The target was a DUF1273 family protein from Eubacteriales.

Target sequence: MEKACSGFGHRTVFGNIELAVQACVIQAIEMGCTVFYTGAMGEFDSVFISAVRAAKRRYPALGLRLICVKPYLTNEMNTHKAQYDALYDDVLVPEELMGLHYKRAIPARNRWMVDRSDMVIGYVIRQTGGAYAAVQYARTQGKVVCPVIASDQ

Starting minibinder sequence: METPVQLFLKDPEFRKQKKKELKKLLESKDKEDEEENLLFLATAVVSAKKEVFKDIREMVKEIKKKAPKVAKKFEKGFSFDAQIKFFLNQ

Predicted starting complex, target first:
């Protein structure tokens, strides 16, 4: 059974998180994770995507997959398909989210990702917002949480 | 089959052996080994297993003594002290 890891973090990052995210991704691999989910929203997610792509290059035999999970269909998914194919092994909209109002779709997408993950990597510096809610949900569901702590230069 | 990180987290004798290996490697001047050991220790510390934090601190201290430029560069991107303090204050 494939294990999975999701990344959640604030859209703005303060300080340097690259090595902390890398360490968490490697720890997810050590736990047996081969699937990585991202919402692809903001600065943390960009660092998470880069770290997973670097891990795919470093461990090519492990068959690591990076999956972008969208809360709803957008025209951009069709018109920018080449850009999505360059970054991700797959892009999907969970069937369970179809028909939700867009403001409810993002929290539901995050819970969908957590439910299918064994581990969550989280950059949360405030006890509010979508990343905080996703990481708290992961804790209530008994998932392993790897917190990302920014480093000062 | 257990990886080196998994063994480090669970086996005190493996940690003792890893410390001996680190001292030997630090005499070799191989900078790639020093960075790889720092990444190994970073991977271990983010597991939040408090039992290994003393061993990790000792190993990081040894690397800082013998390879201070490599350790300083690594700590710009990952602070062992900040990560350990975060887990200890949970």
């Amino acid at each position: 059974m494939e294990k999975a890891c999701s990344g959640f973090g604030h859209r703005t990052v303060f300080g340097n998180i690259e090595l902390a995210v890398q360490a968490c991704v490697i720890q997810a691999i050590e736990m047996g994770c081969t699937v990585f989910y991202t919402g692809a929203m903001g600065e943390f997610d960009s660092v998470f995507i880069s770290a997973v792509r670097a891990a795919k290059r470093r461990y090519p035999a492990l068959g690591l997959r990076l999956i972008c999970v969208k809360p709803y269909l957008t025209n951009e998914m069709n018109t920018h398909k080449a850009q999505y194919d360059a970054l991700y092994d797959d892009v999907l909209v969970p069937e369970e989210l179809m028909g939700l109002h867009y403001k409810r779709a993002i929290p539901a997408r995050n819970r969908w990702m957590v439910d299918r993950s064994d581990m969550v990597i989280g950059y949360v510096i405030r006890q509010t917002g979508g990343a905080y809610a996703a990481v708290q949900y992961a804790r209530t569901q008994g998932k392993v949480v790897c917190p990302v702590i920014a480093s000062d230069q | 089959m257990e990886t080196p990180v998994q063994l480090f987290l669970k086996d005190p004798e493996f940690r003792k052996q890893k410390k001996k290996e680190l001292k030997k490697l630090l005499e070799s001047k191989d900078k790639e080994d020093e960075e790889e050991n720092l990444l190994f220790l970073a991977t271990a510390v983010v597991s939040a297993k408090k039992e290994v934090f003393k061993d990790i601190r000792e190993m990081v201290k040894e690397i800082k003594k013998k390879a201070p430029k490599v350790a300083k560069k690594f700590e710009k991107g990952f602070s062992f002290d900040a990560q350990i303090k975060f887990f200890l204050n949970q």

All structures and binding outcomes described here were computed rather than measured.

## Design 1: L9Q

The replacement L9Q lowered predicted affinity relative to the template, meaning the best design so far, here the starting binder. L9, in the binder's first helix, had only grazed target Q27, and the variant could not be placed reliably on the target. So marginal a contact did not explain the loss.

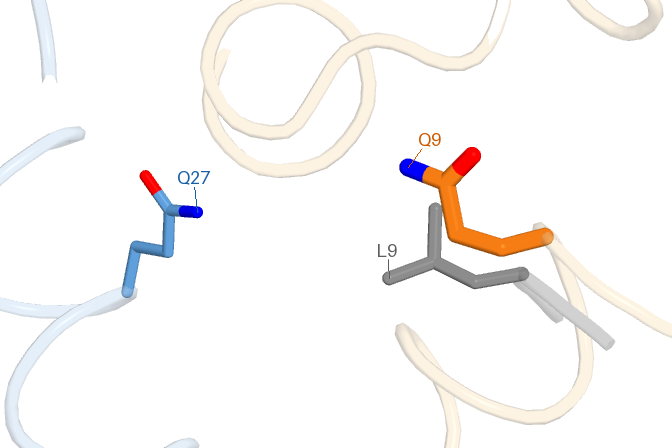
L9Q beside target Q27, with the old side chain in gray, the new one in orange and the target residue in blue. Only one of the repeated predictions is pictured each time, with dashes for its possible hydrogen bonds; the description keeps to bonds found in a majority of the models.

## Design 2: Q6Y

The Q6Y design was predicted to be roughly affinity-neutral and was not adopted. Binder Q6, in helix 1, had hydrogen-bonded to the backbone of target E30, whereas tyrosine merely brushed that residue. A new contact between binder K76 and target Q153 may have offset the lost bond.

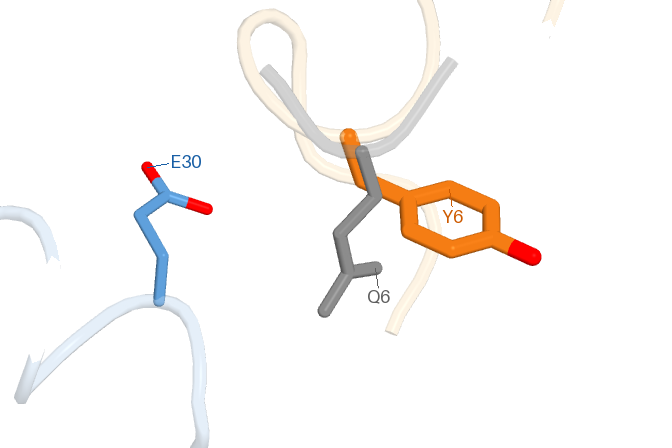
Q6Y beside target E30.

## Design 3: Q83D

With Q83D, predicted affinity fell far below that of the template. Binder Q83, in helix 6, had hydrogen-bonded to the backbone of target P147, while the variant had no dependable binding mode. Aspartate is shorter, negatively charged and unable to donate a hydrogen bond, which probably made it a poor partner for a backbone carbonyl.

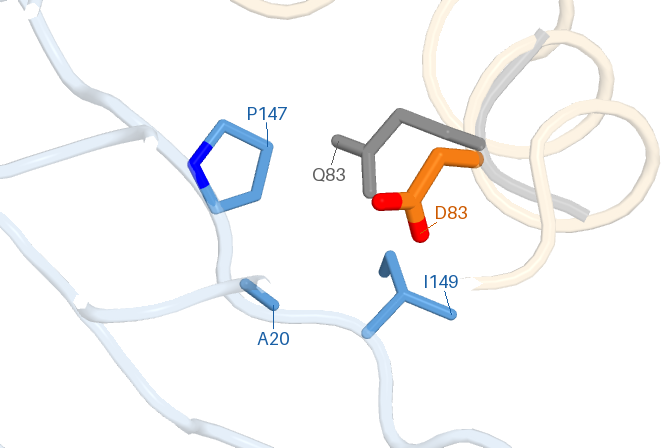
Q83D laid onto the earlier design's pose, with target A20, P147 and I149.

## Design 4: F78R

The F78R design performed far worse than the template in the predictions. From a binder loop, F78 had rested against L19 and A20 of a target helix. With arginine the modelled complex became uncertain, plausibly because a charged group was ill suited to this nonpolar patch.

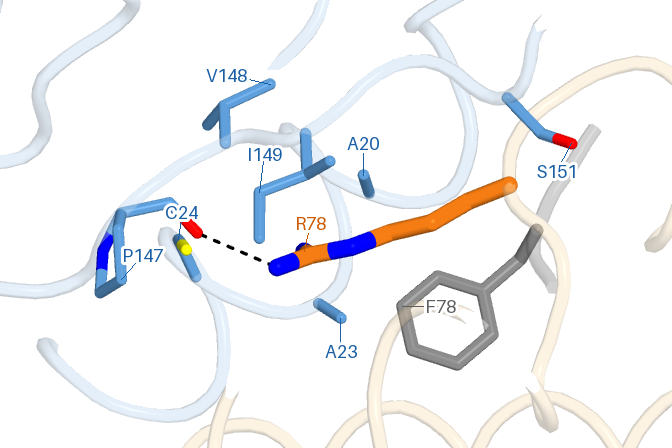
F78R among target A20, A23, C24, P147, V148, I149 and S151.

## Design 5: T43V

The T43V design was predicted to bind far more strongly than the template, and took its place. T43, in binder helix 3, had lain against target I26 and Q27; valine kept those contacts and also engaged target A23. Exchanging a hydroxyl for a methyl group preserved the branched shape, and probably improved nonpolar packing while avoiding the cost of burying a polar group.

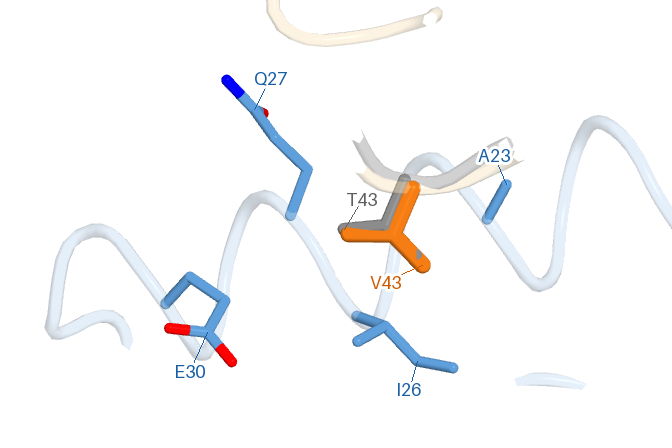
T43V with target A23, I26, Q27 and E30.

## Design 6: G77Q

Relative to the new template, G77Q lowered computed affinity. G77, at the end of binder helix 5, had only skimmed target N16, L19, A20 and S151, whereas glutamine settled against N16 and L19. Closer contact thus brought no net benefit, perhaps because glycine better suited the backbone turn leading into binder F78.

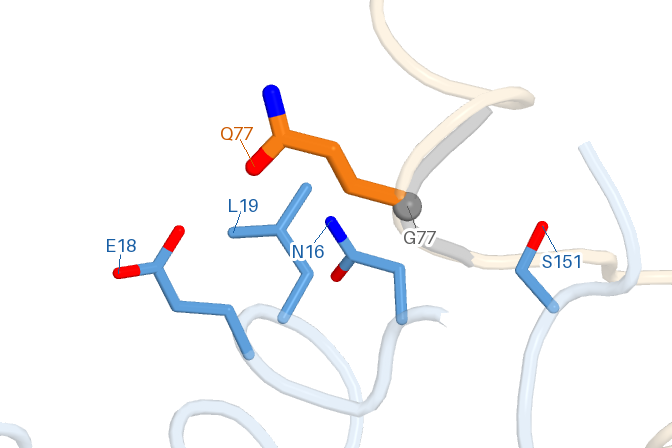
G77Q with target N16, E18, L19 and S151.

## Design 7: V43L

The predictions classed V43L as strongly affinity-reducing. Binder V43 had fitted against target A23, I26 and Q27, but the leucine variant yielded no trustworthy arrangement of the two proteins. Hydrophobicity alone was apparently insufficient: the site seemed to favor compact, β-branched valine over a longer side chain.

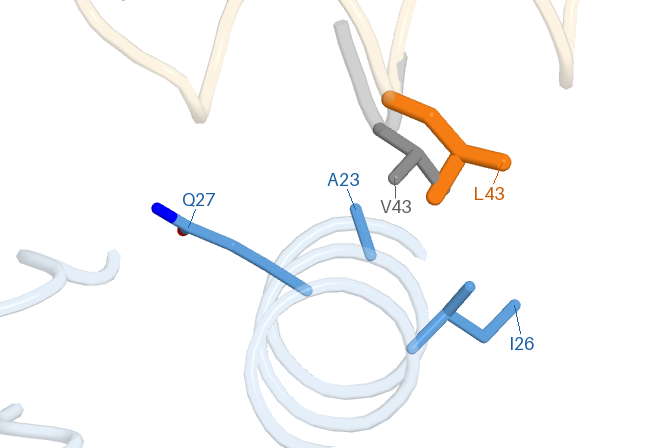
V43L with target A23, I26 and Q27.

## Design 8: A48G

With A48G, predicted affinity improved over the template, and the replacement was carried forward alongside T43V. Neither alanine nor glycine at this binder loop position made a persistent contact with the target, so the contacts did not explain the gain. Glycine may have eased the conformation of the loop following helix 3.

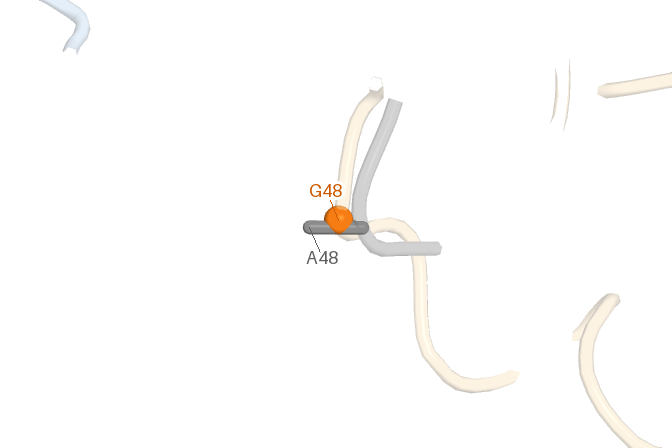
A48G, with no target residue close enough to be drawn.

## Design 9: V46L

In modelled binding, V46L fared far worse than the T43V/A48G template. V46, in binder helix 3, had nestled among target A23, C24, Q27 and C146. Leucine retained all but Q27, and the backbone hydrogen bond from binder E75 to target S151 also disappeared. The larger side chain may have overfilled the site and shifted the binder.

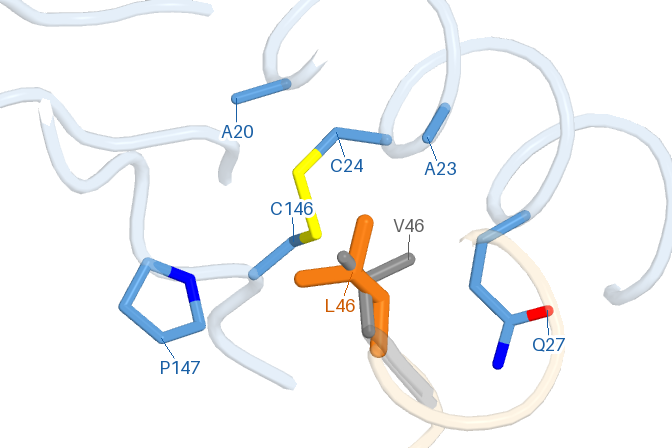
V46L among target A20, A23, C24, Q27, C146 and P147.

## Design 10: A42F

The A42F design was expected to bind far less strongly than the template. A42, in binder helix 3, had made only glancing contact with target A23, and the variant's position on the target was unresolved. There was probably too little room between the helices for an aromatic ring.

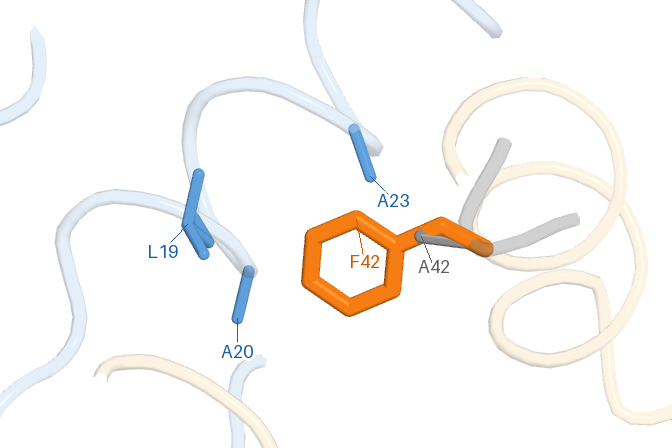
A42F with target L19, A20 and A23.

## Design 11: V5R

The replacement V5R sharply lowered predicted affinity relative to the template. V5, in binder helix 1, had leaned on target E30. Arginine kept this contact and added a salt bridge to E30, while binder Q83 gained contact with target I149. However, binder T3 lost its packing and hydrogen bond with E30, and binder Q6 lost its bond to the E30 backbone. The new ion pair seemingly displaced more useful interactions than it supplied.

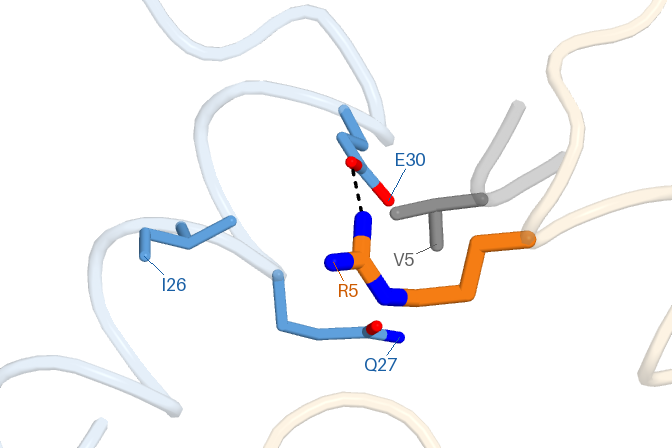
V5R with target I26, Q27 and E30.

## Design 12: Q83Y

The Q83Y design was predicted to be affinity-enhancing and became the template. Like glutamine, binder Y83 hydrogen-bonded to the backbone of target P147, but it also bonded to the backbone of I149 and packed against target A20, P147 and I149. Tyrosine probably suited this site because its ring could cover nonpolar surface while its hydroxyl could both donate and accept hydrogen bonds.

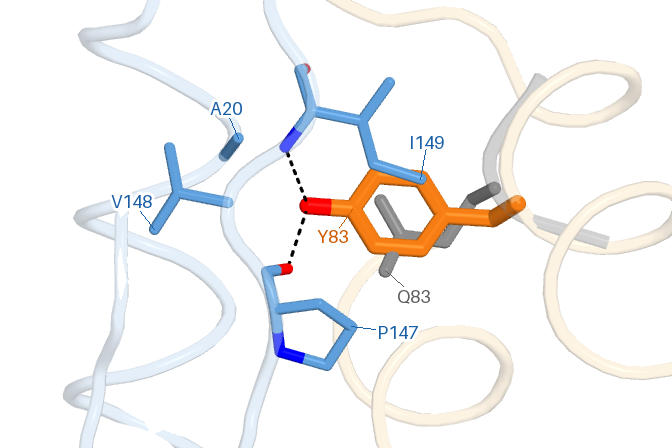
Q83Y with target A20, P147, V148 and I149.

## Design 13: V46A

With V46A, computed affinity diminished versus the T43V/A48G/Q83Y template. Where binder V46 had contacted target A23, C24, Q27 and C146, alanine scarcely reached C146. It probably left the site underfilled, although the penalty was milder than that of leucine.

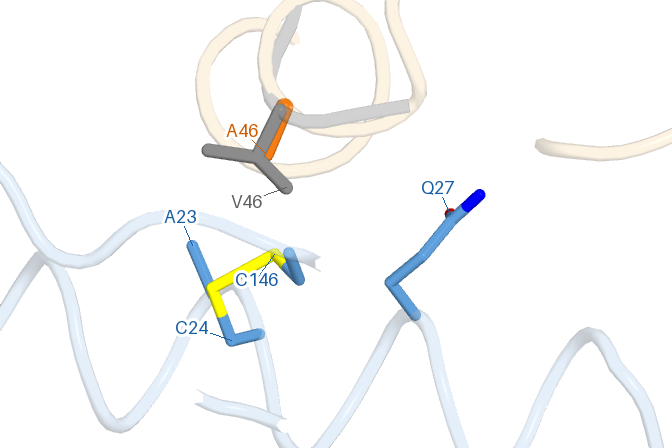
V46A with target A23, C24, Q27 and C146.

## Design 14: V46D

The V46D design was predicted to perform far worse than the template. No reliable complex emerged once binder V46, with its packing across target A23, C24, Q27 and C146, was replaced. Since aspartate is close to valine in size, the likelier cause was a charge in largely nonpolar surroundings.

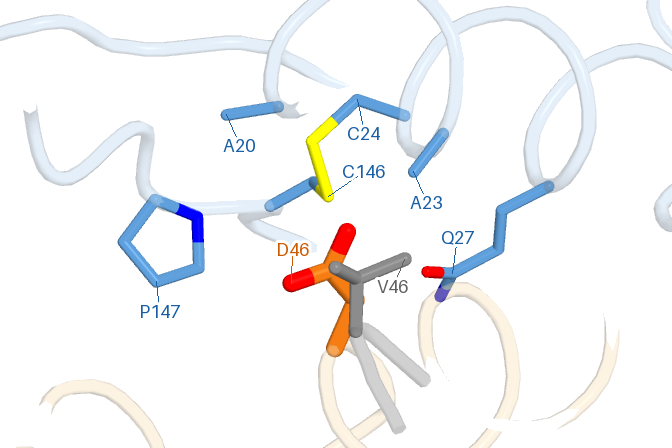
V46D among target A20, A23, C24, Q27, C146 and P147.

## Design 15: Q6K

In the predictions, the Q6K design appeared to bind about as strongly as the template, which was retained. Binder K6 hydrogen-bonded to the backbone of target E30, as glutamine had. Together with Q6Y, this suggested a position tolerant of quite different side chains.

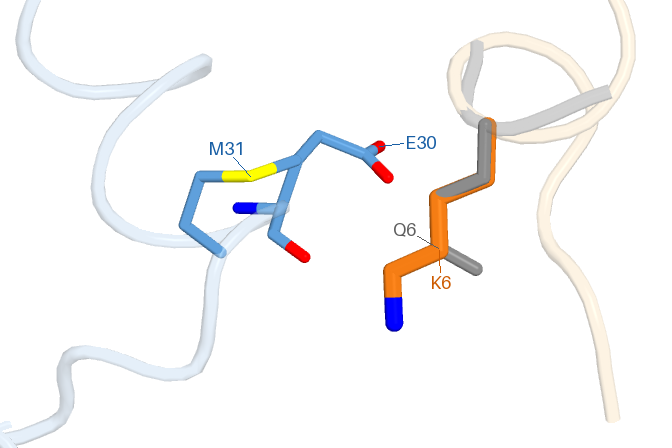
Q6K beside target E30 and M31.

## The final design and the target's preferences

The best design of the series was T43V/A48G/Q83Y, which had a confidently modelled interface and was predicted to bind far better than the starting binder.

Final sequence: METPVQLFLKDPEFRKQKKKELKKLLESKDKEDEEENLLFLAVAVVSGKKEVFKDIREMVKEIKKKAPKVAKKFEKGFSFDAYIKFFLNQ

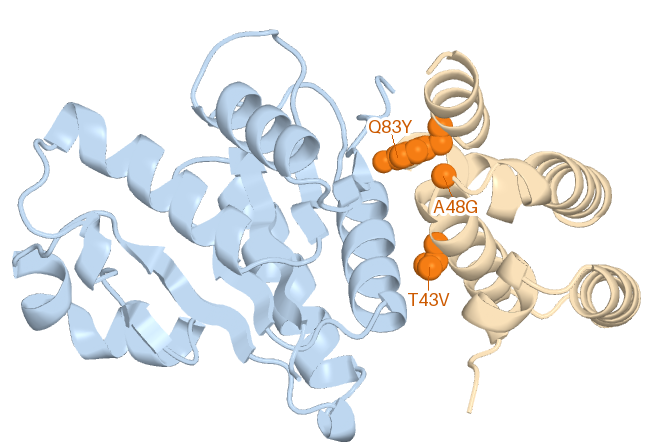
The whole final complex, with the target in pale blue, the binder in pale orange and the T43V/A48G/Q83Y replacements as orange spheres.

The predictions favored closely fitted nonpolar side chains along the target helix from L19 to Q27, which was covered by binder L39, V43, V46, F74 and F78. Valine was the best residue tried at binder positions 43 and 46, and phenylalanine was preferred to arginine at 78. Along target P147 to I149, binder Y83, F86 and F87 supplied aromatic packing, with tyrosine at 83 also hydrogen-bonding to the target backbone. The roles of binder L39, F74, F86 and F87 rested on modelled contacts alone, since none was varied.

Hydrogen bonds from binder T3 and Q6 to target E30, and from the binder K76 backbone to target S151, completed the interface, although position 6 accepted change. Elsewhere in the binder, the predictions favored glycine at 48 and 77 and leucine at 9. They disfavored added bulk at 42, 43 and 46, a smaller side chain at 46, and the charged replacements tried at 5, 46, 78 and 83, even where a new salt bridge formed.